Side-chain recognition between a nanobody and Sm D2

The target is small nuclear ribonucleoprotein Sm D2 from Lotharella: MDDNNSKFGSGPFILLKKSLTASAKIYVLTNDHHKFTGYLRSFDKHCNLIIENVTEIWHEKKKNNKKIITKEKYSPIIFLRGDTIIIVSKFHAN

The starting binder is a nanobody (VHH), numbered sequentially along the chain: QVQLVESGGGSVQAGGSLRLSCAASGRTSSIKAMAWFRQAPGKERENVAVIADSGGTTYYAESVKGRFTISRDNAKNTVYLQMNSLKPEDTAVYYCAAPSYPIRSLTEPSDYDYWGQGTQVTVSS

Predicted complex (target, then binder):
Amino acid sequence: MDDNNSKFGSGPFILLKKSLTASAKIYVLTNDHHKFTGYLRSFDKHCNLIIENVTEIWHEKKKNNKKIITKEKYSPIIFLRGDTIIIVSKFHAN
Amino acid sequence: QVQLVESGGGSVQAGGSLRLSCAASGRTSSIKAMAWFRQAPGKERENVAVIADSGGTTYYAESVKGRFTISRDNAKNTVYLQMNSLKPEDTAVYYCAAPSYPIRSLTEPSDYDYWGQGTQVTVSS
Repeated sequence: MDDNNSKFGSGPFILLKKSLTASAKIYVLTNDHHKFTGYLRSFDKHCNLIIENVTEIWHEKKKNNKKIITKEKYSPIIFLRGDTIIIVSKFHAN
Repeated sequence: QVQLVESGGGSVQAGGSLRLSCAASGRTSSIKAMAWFRQAPGKERENVAVIADSGGTTYYAESVKGRFTISRDNAKNTVYLQMNSLKPEDTAVYYCAAPSYPIRSLTEPSDYDYWGQGTQVTVSS
């Protein structure tokens, strides 16, 4: 699946190169539906990422409570495995 | 399975230097990062430094930046922590750690699965 997606133009590899050079903030969604925003420090050919000053956001639904709880965690530096990544984009803050 | 063994701890006067080593053995080819943590009496274990990406990326806690240097000898599967300009506040048990796959935070102890036994560093005035 990942190999076929690289054929359609919008790859995280091009964005990763630009983001590293520009020290730009990026957004990452992983397959467990966690969302990460931070500054890219490095990446490799497998799209593994090292990201700095990261805010991680995800949602939990408790069985006894039908409300969705939003969780947030700050990490100074993280490693994200490339095969867990669904999307990488520029972060657009306001 | 990964096993980690620290060495190089000891006692030193303030302003002195020590070099810690962490030798990794077992299935080390999947390790993408290694870190040093420390725990002083009555405090929680805290990150000191991280080395990732085969030594290309490093991170330091603010309290040690400029004084400590983490490095890696990939041929020996060994990570080092060079500690210079030591202060009494650096007194702690120092642990090396490695995460299992998948990993997330490189500075949170709960994201590391493999730990050494720890080595005591004592810095006297």

All structures here are computed rather than measured, so every effect on binding is a prediction.

1. The binder substitution S105→V, in CDR3, is strongly disfavored by the calculation. Serine lies at the fringe of target K73, S75, I77 and I78, and with valine there is no reliable model of the complex. Branching close to the backbone may be awkward here, although such light contacts do not establish a cause. The starting design remains the reference, the best design so far.

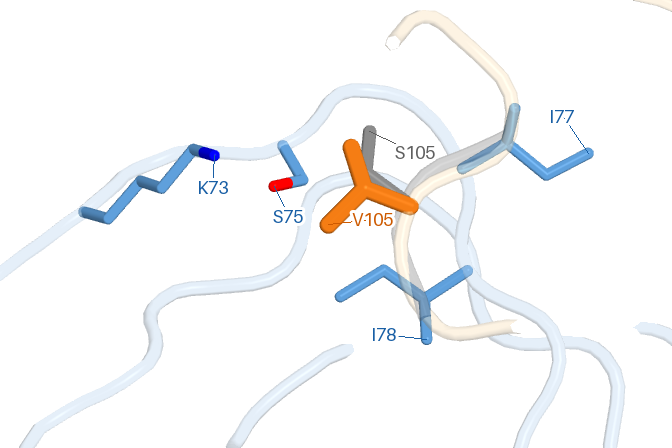
Binder S105→V beside target K73, S75, I77 and I78, with the old side chain in gray, the new one in orange and target residues in blue. In every panel, a dashed line is a polar contact in that particular model; only those that persist from model to model count as bonds in the text.

2. With Y59→M in CDR2, the nanobody is expected to be a weaker binder. The tyrosine rests against target P76 and I77, whereas the methionine variant has no well-defined binding mode. A flexible chain is probably a poor substitute for a flat ring against proline, and Y59 stays.

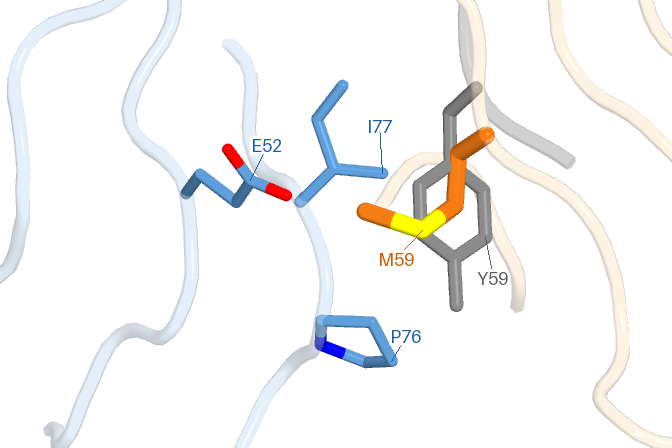
Binder Y59→M near target E52, P76 and I77.

3. P102→D, in CDR3, is computed to be favorable. Proline makes no consistent contact with the target, while aspartate just reaches target R81. A negative charge near that arginine is a plausible benefit, though no salt bridge appears, and removing proline may also relax the loop. D102 enters the reference.

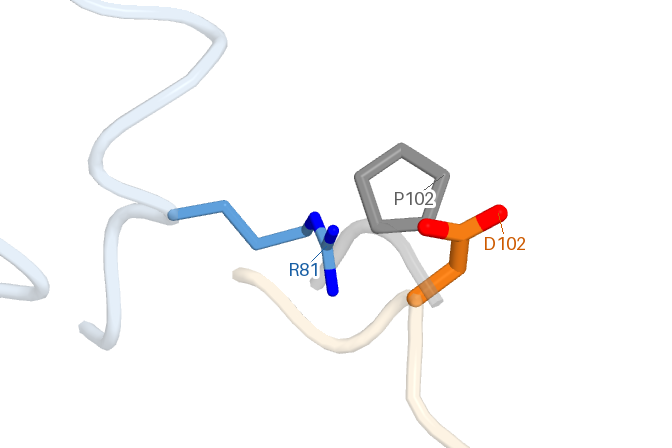
Binder P102→D beside target R81.

4. The CDR3 variant R104→L/L106→F ranks far worse. In the reference, R104 forms salt bridges with target D32 and E56 and lies against F36 and L80, while L106 nestles against target I77, I78 and F79. Their backbones also hydrogen-bond to the target strand, at F79 and I77 respectively. The variant cannot be placed with confidence and is dropped; this comparison cannot divide the loss between its substitutions.

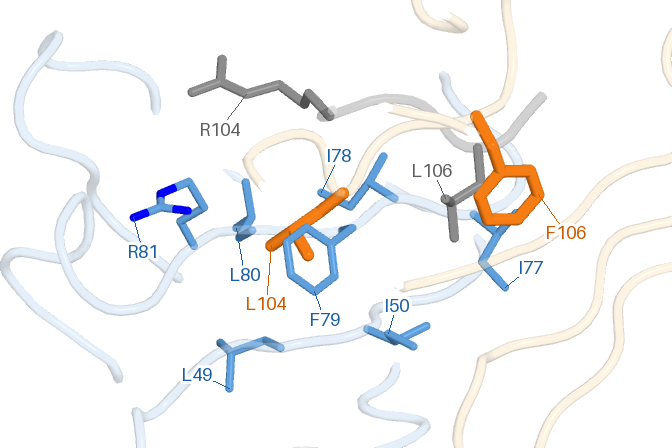
Binder R104→L/L106→F, overlaid on the reference pose, near target I50, I77, I78, F79 and L80.

5. R104→L alone is expected to hurt greatly. Leucine preserves the backbone hydrogen bond to target F79 but gives up the salt bridges and the contacts with F36 and L80. The binder's neighboring I103 now meets target T30, F36 and L80, without making good the loss. Nonpolar contact apparently cannot replace charge pairing with target D32 and E56, so arginine is retained.

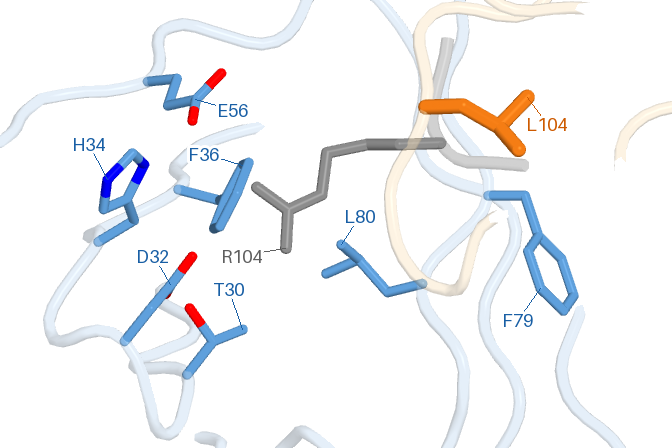
Binder R104→L among target T30, D32, F36, E56, F79 and L80.

6. Y59→K/D102→T, spanning CDR2 and CDR3, is computed to be highly unfavorable. It removes both the ring against target P76 and I77 and the negative charge near target R81, and the bound arrangement becomes uncertain. Variants 2 and 3 suggest that either loss could matter. Neither substitution is kept.

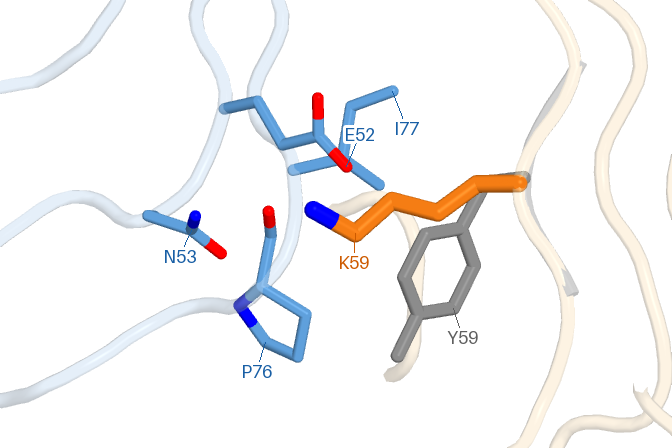
Binder Y59→K, overlaid on the reference pose, near target E52, P76 and I77.

7. The calculation is essentially indifferent to D53→T in CDR2. Aspartate only grazes target S42 and I50, and threonine has no persistent partner. The position seems to contribute little with either residue, and the reference keeps D53.

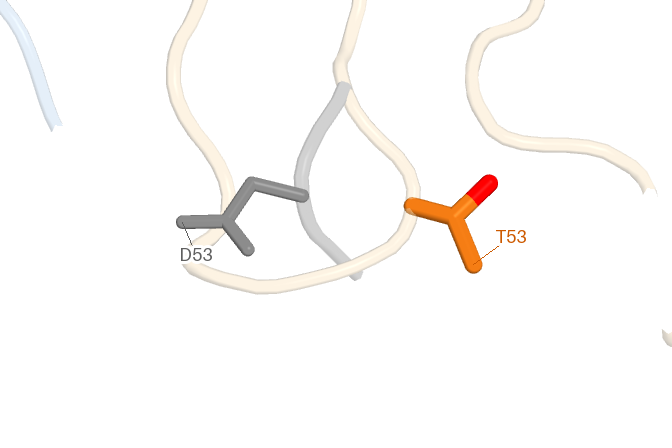
Binder D53→T in superposed models, with no target residue close enough to be drawn.

8. L106→W, in CDR3, ranks much worse. Leucine fits against target I77, I78 and F79 while its backbone bonds to I77; with tryptophan, the model settles on no dependable pose. The large indole ring may be hard to accommodate where the two backbones approach so closely. L106 is retained.

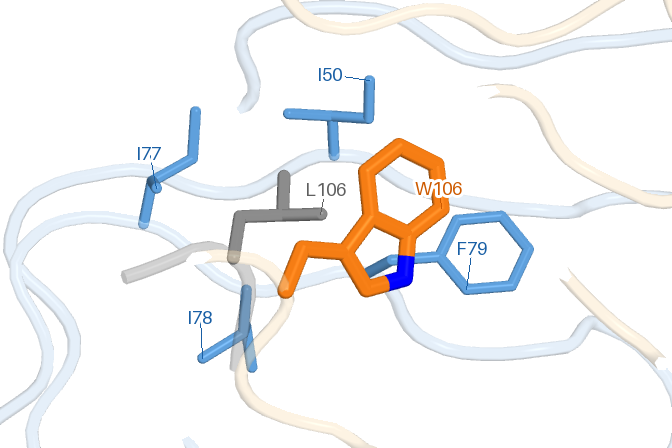
Binder L106→W beside target I50, I77, I78 and F79.

9. T107→L, also in CDR3, is expected to give a much weaker binder. Threonine sits against target P76, and the leucine variant yields no trustworthy complex. The site may need a small side chain, or the hydroxyl may support the loop, but the contacts do not distinguish these possibilities. The reference is unchanged.

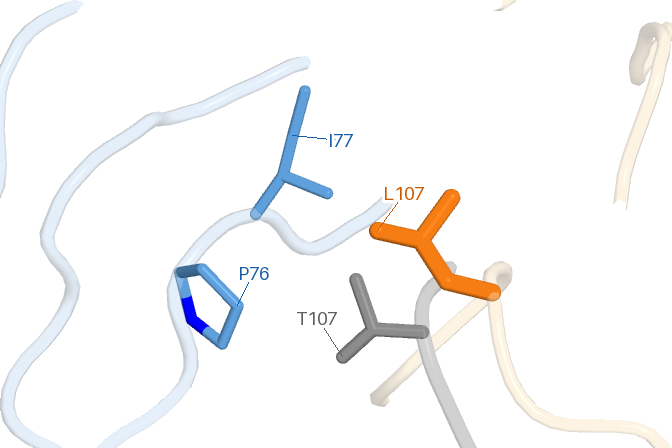
Binder T107→L near target P76 and I77.

10. The calculation strongly favors K32→I in the binder's CDR1. Both side chains lie against target F79, so the partner is unchanged, but isoleucine offers that ring a compact hydrocarbon surface without bringing a charge along. Binder Y101 also gains a hydrogen bond to target R81. Either effect could contribute, and I32 is carried forward.

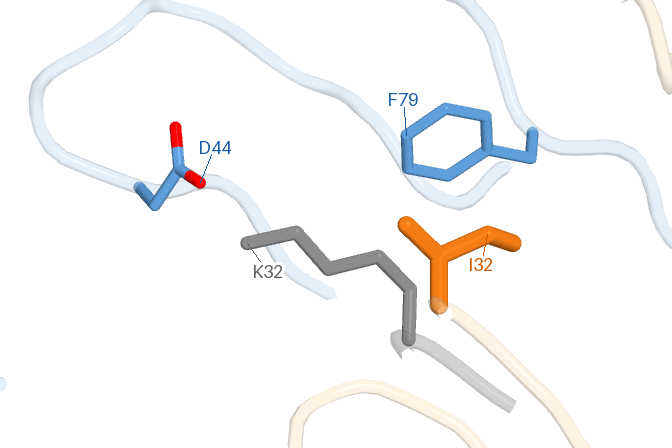
Binder K32→I near target D44 and F79.

11. S54→I/S105→Y, in CDR2 and CDR3, is expected to help. S54 has no regular contact, whereas isoleucine reaches across target F43, D44, N48, L49 and I50. At 105, the serine's marginal contacts give way to a tyrosine that hydrogen-bonds to target E56 and lies along E56, K73 and I78. Binder E108 also gains a salt bridge to target K73, and binder I103 comes against target F79. Both substitutions appear to fill unused space, so the loss with valine at 105 is probably not a matter of size. They join the reference together, and their separate contributions are unknown.

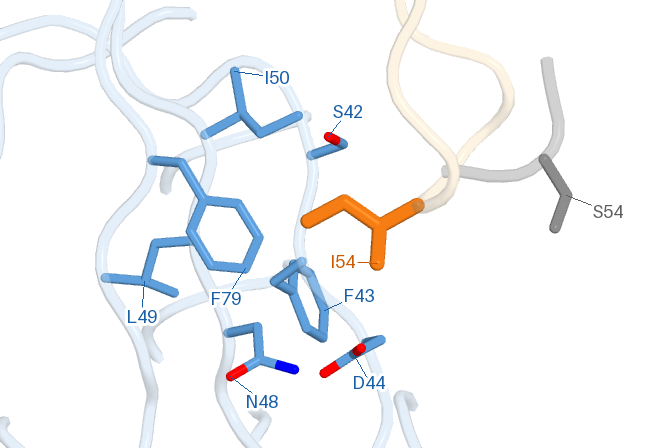
Binder S54→I in superposed models, near target F43, D44, N48, L49 and I50.

12. Y59→G/T107→R, in CDR2 and CDR3, is heavily disfavored by the calculation. Both original residues touch target P76, and Y59 also covers I77. Glycine removes the ring while arginine introduces a long, charged chain, and no convincing pose results. Disruption around P76 is a reasonable inference, though it cannot be assigned to one substitution. Both are discarded.

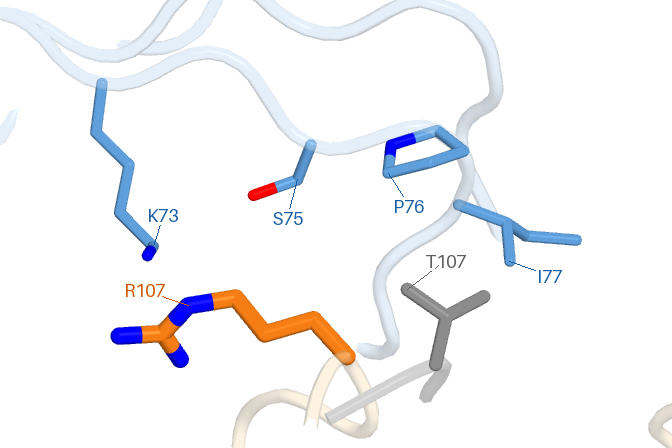
Binder T107→R, overlaid on the reference pose, near target K73, S75, P76 and I77.

13. T57→V, in CDR2, ranks about level with the reference. Valine has nearly the shape of threonine and keeps the contacts with target R41 and I50, but it cannot make the hydrogen bond to target S42. That bond seems to bring little net benefit, perhaps because water can satisfy the same groups. With nothing gained, T57 stays.

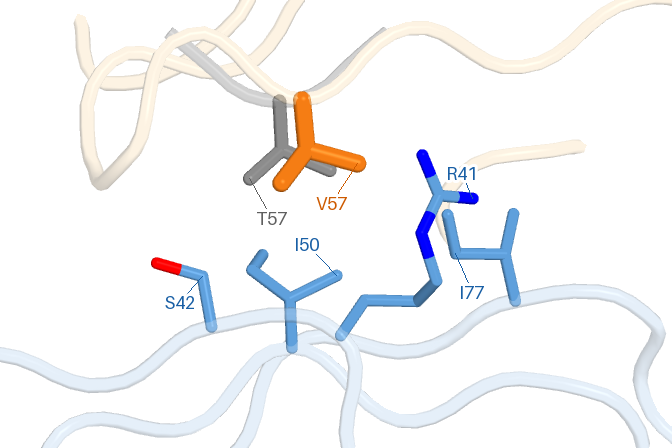
Binder T57→V beside target R41, S42 and I50.

14. T57→V/L106→W is computed to be very unfavorable. V57 behaves as before, but tryptophan, while touching target I50, I77 and F79, loses the contact with I78 and the backbone hydrogen bond to I77. Binder I54 also parts from target L49, and binder I103 from target F79. Since T57→V alone is neutral, the loss points to tryptophan, whose bulk may push the loop off the target strand. The variant is set aside.

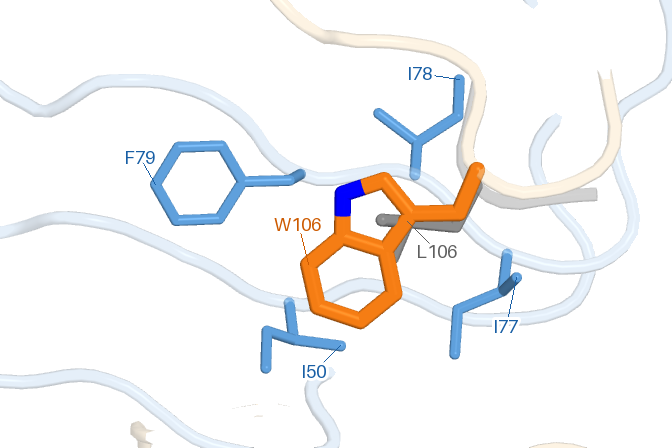
Binder L106→W against target I50, I77, I78 and F79.

15. Y101→E/I103→L, in CDR3, is computed to make little difference. In the present reference Y101 only skims target R81, and glutamate finds no stable partner, so an acid in this neighborhood is not automatically useful. Leucine touches target F79 more lightly than isoleucine does, and binder I54 loses target L49. These contacts appear to be secondary, and neither substitution is adopted.

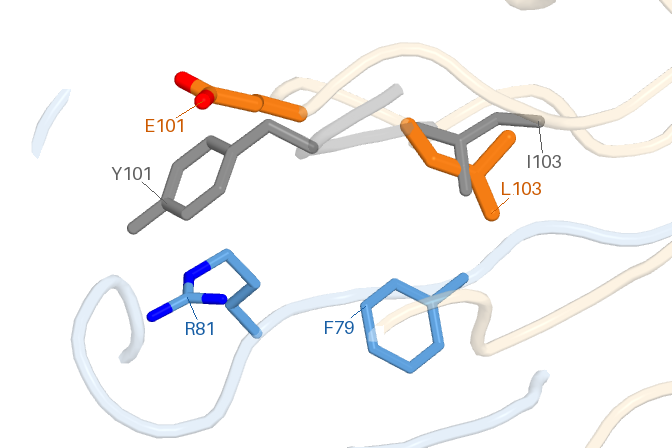
Binder Y101→E/I103→L near target F79 and R81.

16. Y105→W, in CDR3, is expected to hurt substantially. Tryptophan still hydrogen-bonds to target E56 and lies against E56 and K73, but contact with I78 disappears, as does the salt bridge from binder E108 to target K73. An aromatic hydrogen-bond donor is evidently not sufficient; the narrower tyrosine ring probably fits in a way that lets the neighboring interactions form. Y105 remains.

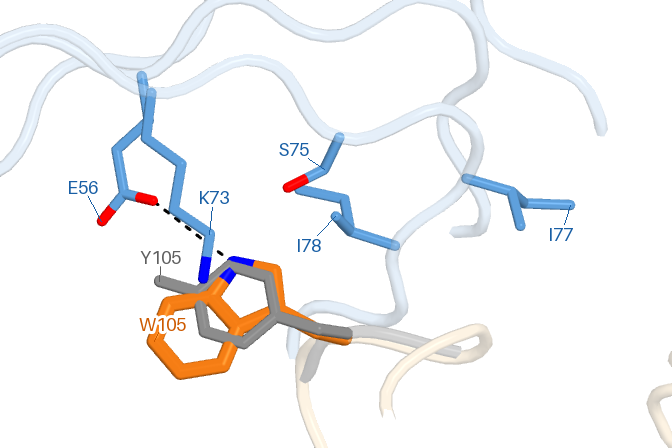
Binder Y105→W among target E56, K73, S75, I77 and I78.

17. R104→W, in CDR3, ranks worse. Tryptophan maintains the backbone bond to target F79 and the contacts with F36 and L80, and it also reaches T84. The salt bridges to target D32 and E56 are gone, however, along with the contacts of binder Y105 with target E56 and binder I54 with target L49. The penalty is milder than with leucine in an earlier reference, possibly because the ring still covers the nonpolar surface. Arginine supplies both coverage and charge, and it is kept.

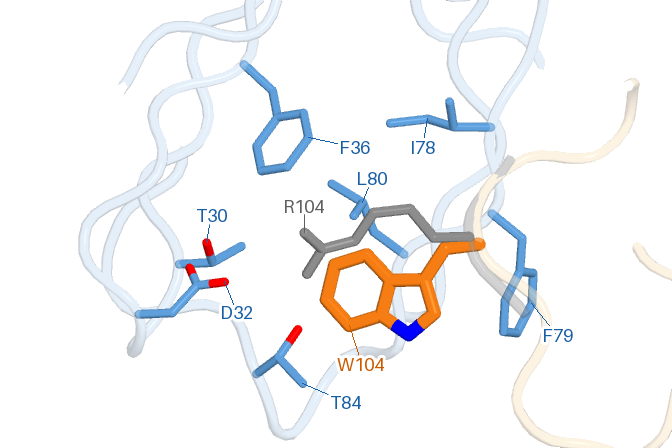
Binder R104→W among target D32, F36, F79, L80 and T84.

18. I54→P, in CDR2, leaves the ranking much as it was. Proline retains target F43, D44, N48 and I50, gives up L49, and adds contacts with S42 and F79 as well as a backbone hydrogen bond to S42. The patch seems to accept either nonpolar shape, and the added contacts bring no clear advantage. I54 stays.

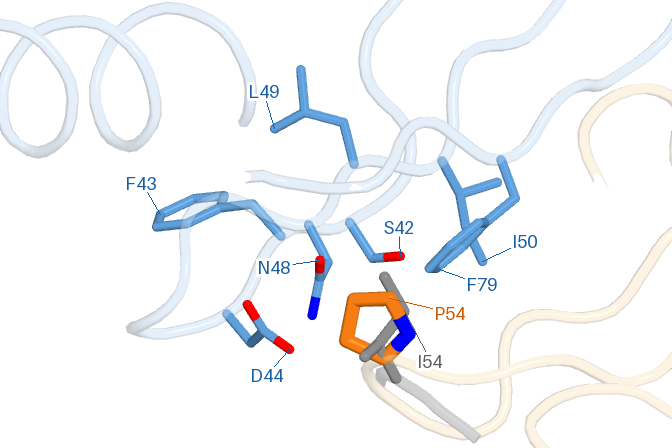
Binder I54→P against target S42, F43, D44, N48, I50 and F79.

The best design overall is variant 11, which carries K32→I/S54→I/P102→D/S105→Y. It ranks far better than the starting nanobody, and its interface is predicted with confidence. Its sequence is: QVQLVESGGGSVQAGGSLRLSCAASGRTSSIIAMAWFRQAPGKERENVAVIADIGGTTYYAESVKGRFTISRDNAKNTVYLQMNSLKPEDTAVYYCAAPSYDIRYLTEPSDYDYWGQGTQVTVSS

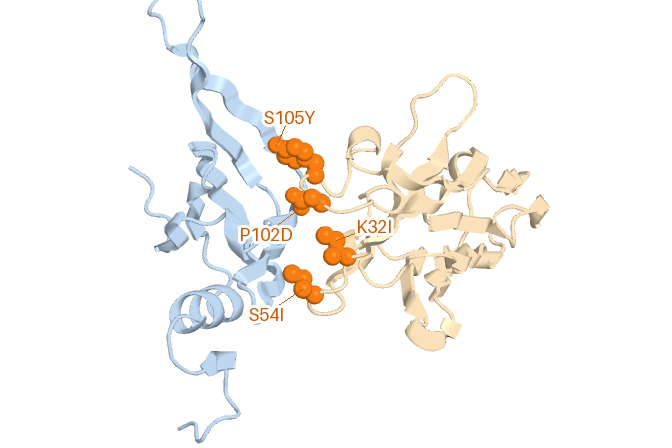
The final complex, with the target in pale blue, the binder in pale orange and the side chains that differ from the start as orange spheres.

The predictions favor a binder whose CDR3 runs along the target strand from I77 to F79, with backbone hydrogen bonds from binder positions 104 and 106. Position 104 is best served by arginine, which pairs with target D32 and E56 while covering F36 and L80. Tyrosine suits 105, where it meets target E56, K73 and I78 and allows binder E108 to pair with K73. Leucine is preferred at 106, and binder Y59 and T107 are best preserved against target P76.

Around this core, the calculation favors isoleucine at binder 32 against target F79 and aspartate at binder 102 near target R81. It accepts isoleucine or proline at 54, on the target patch around F43 and I50, and tolerates the substitutions tried at binder 53, 57, 101 and 103. The changes it argues against are removing the charge at 104, placing valine or tryptophan at 105, enlarging 106 or 107, and giving up the ring at 59.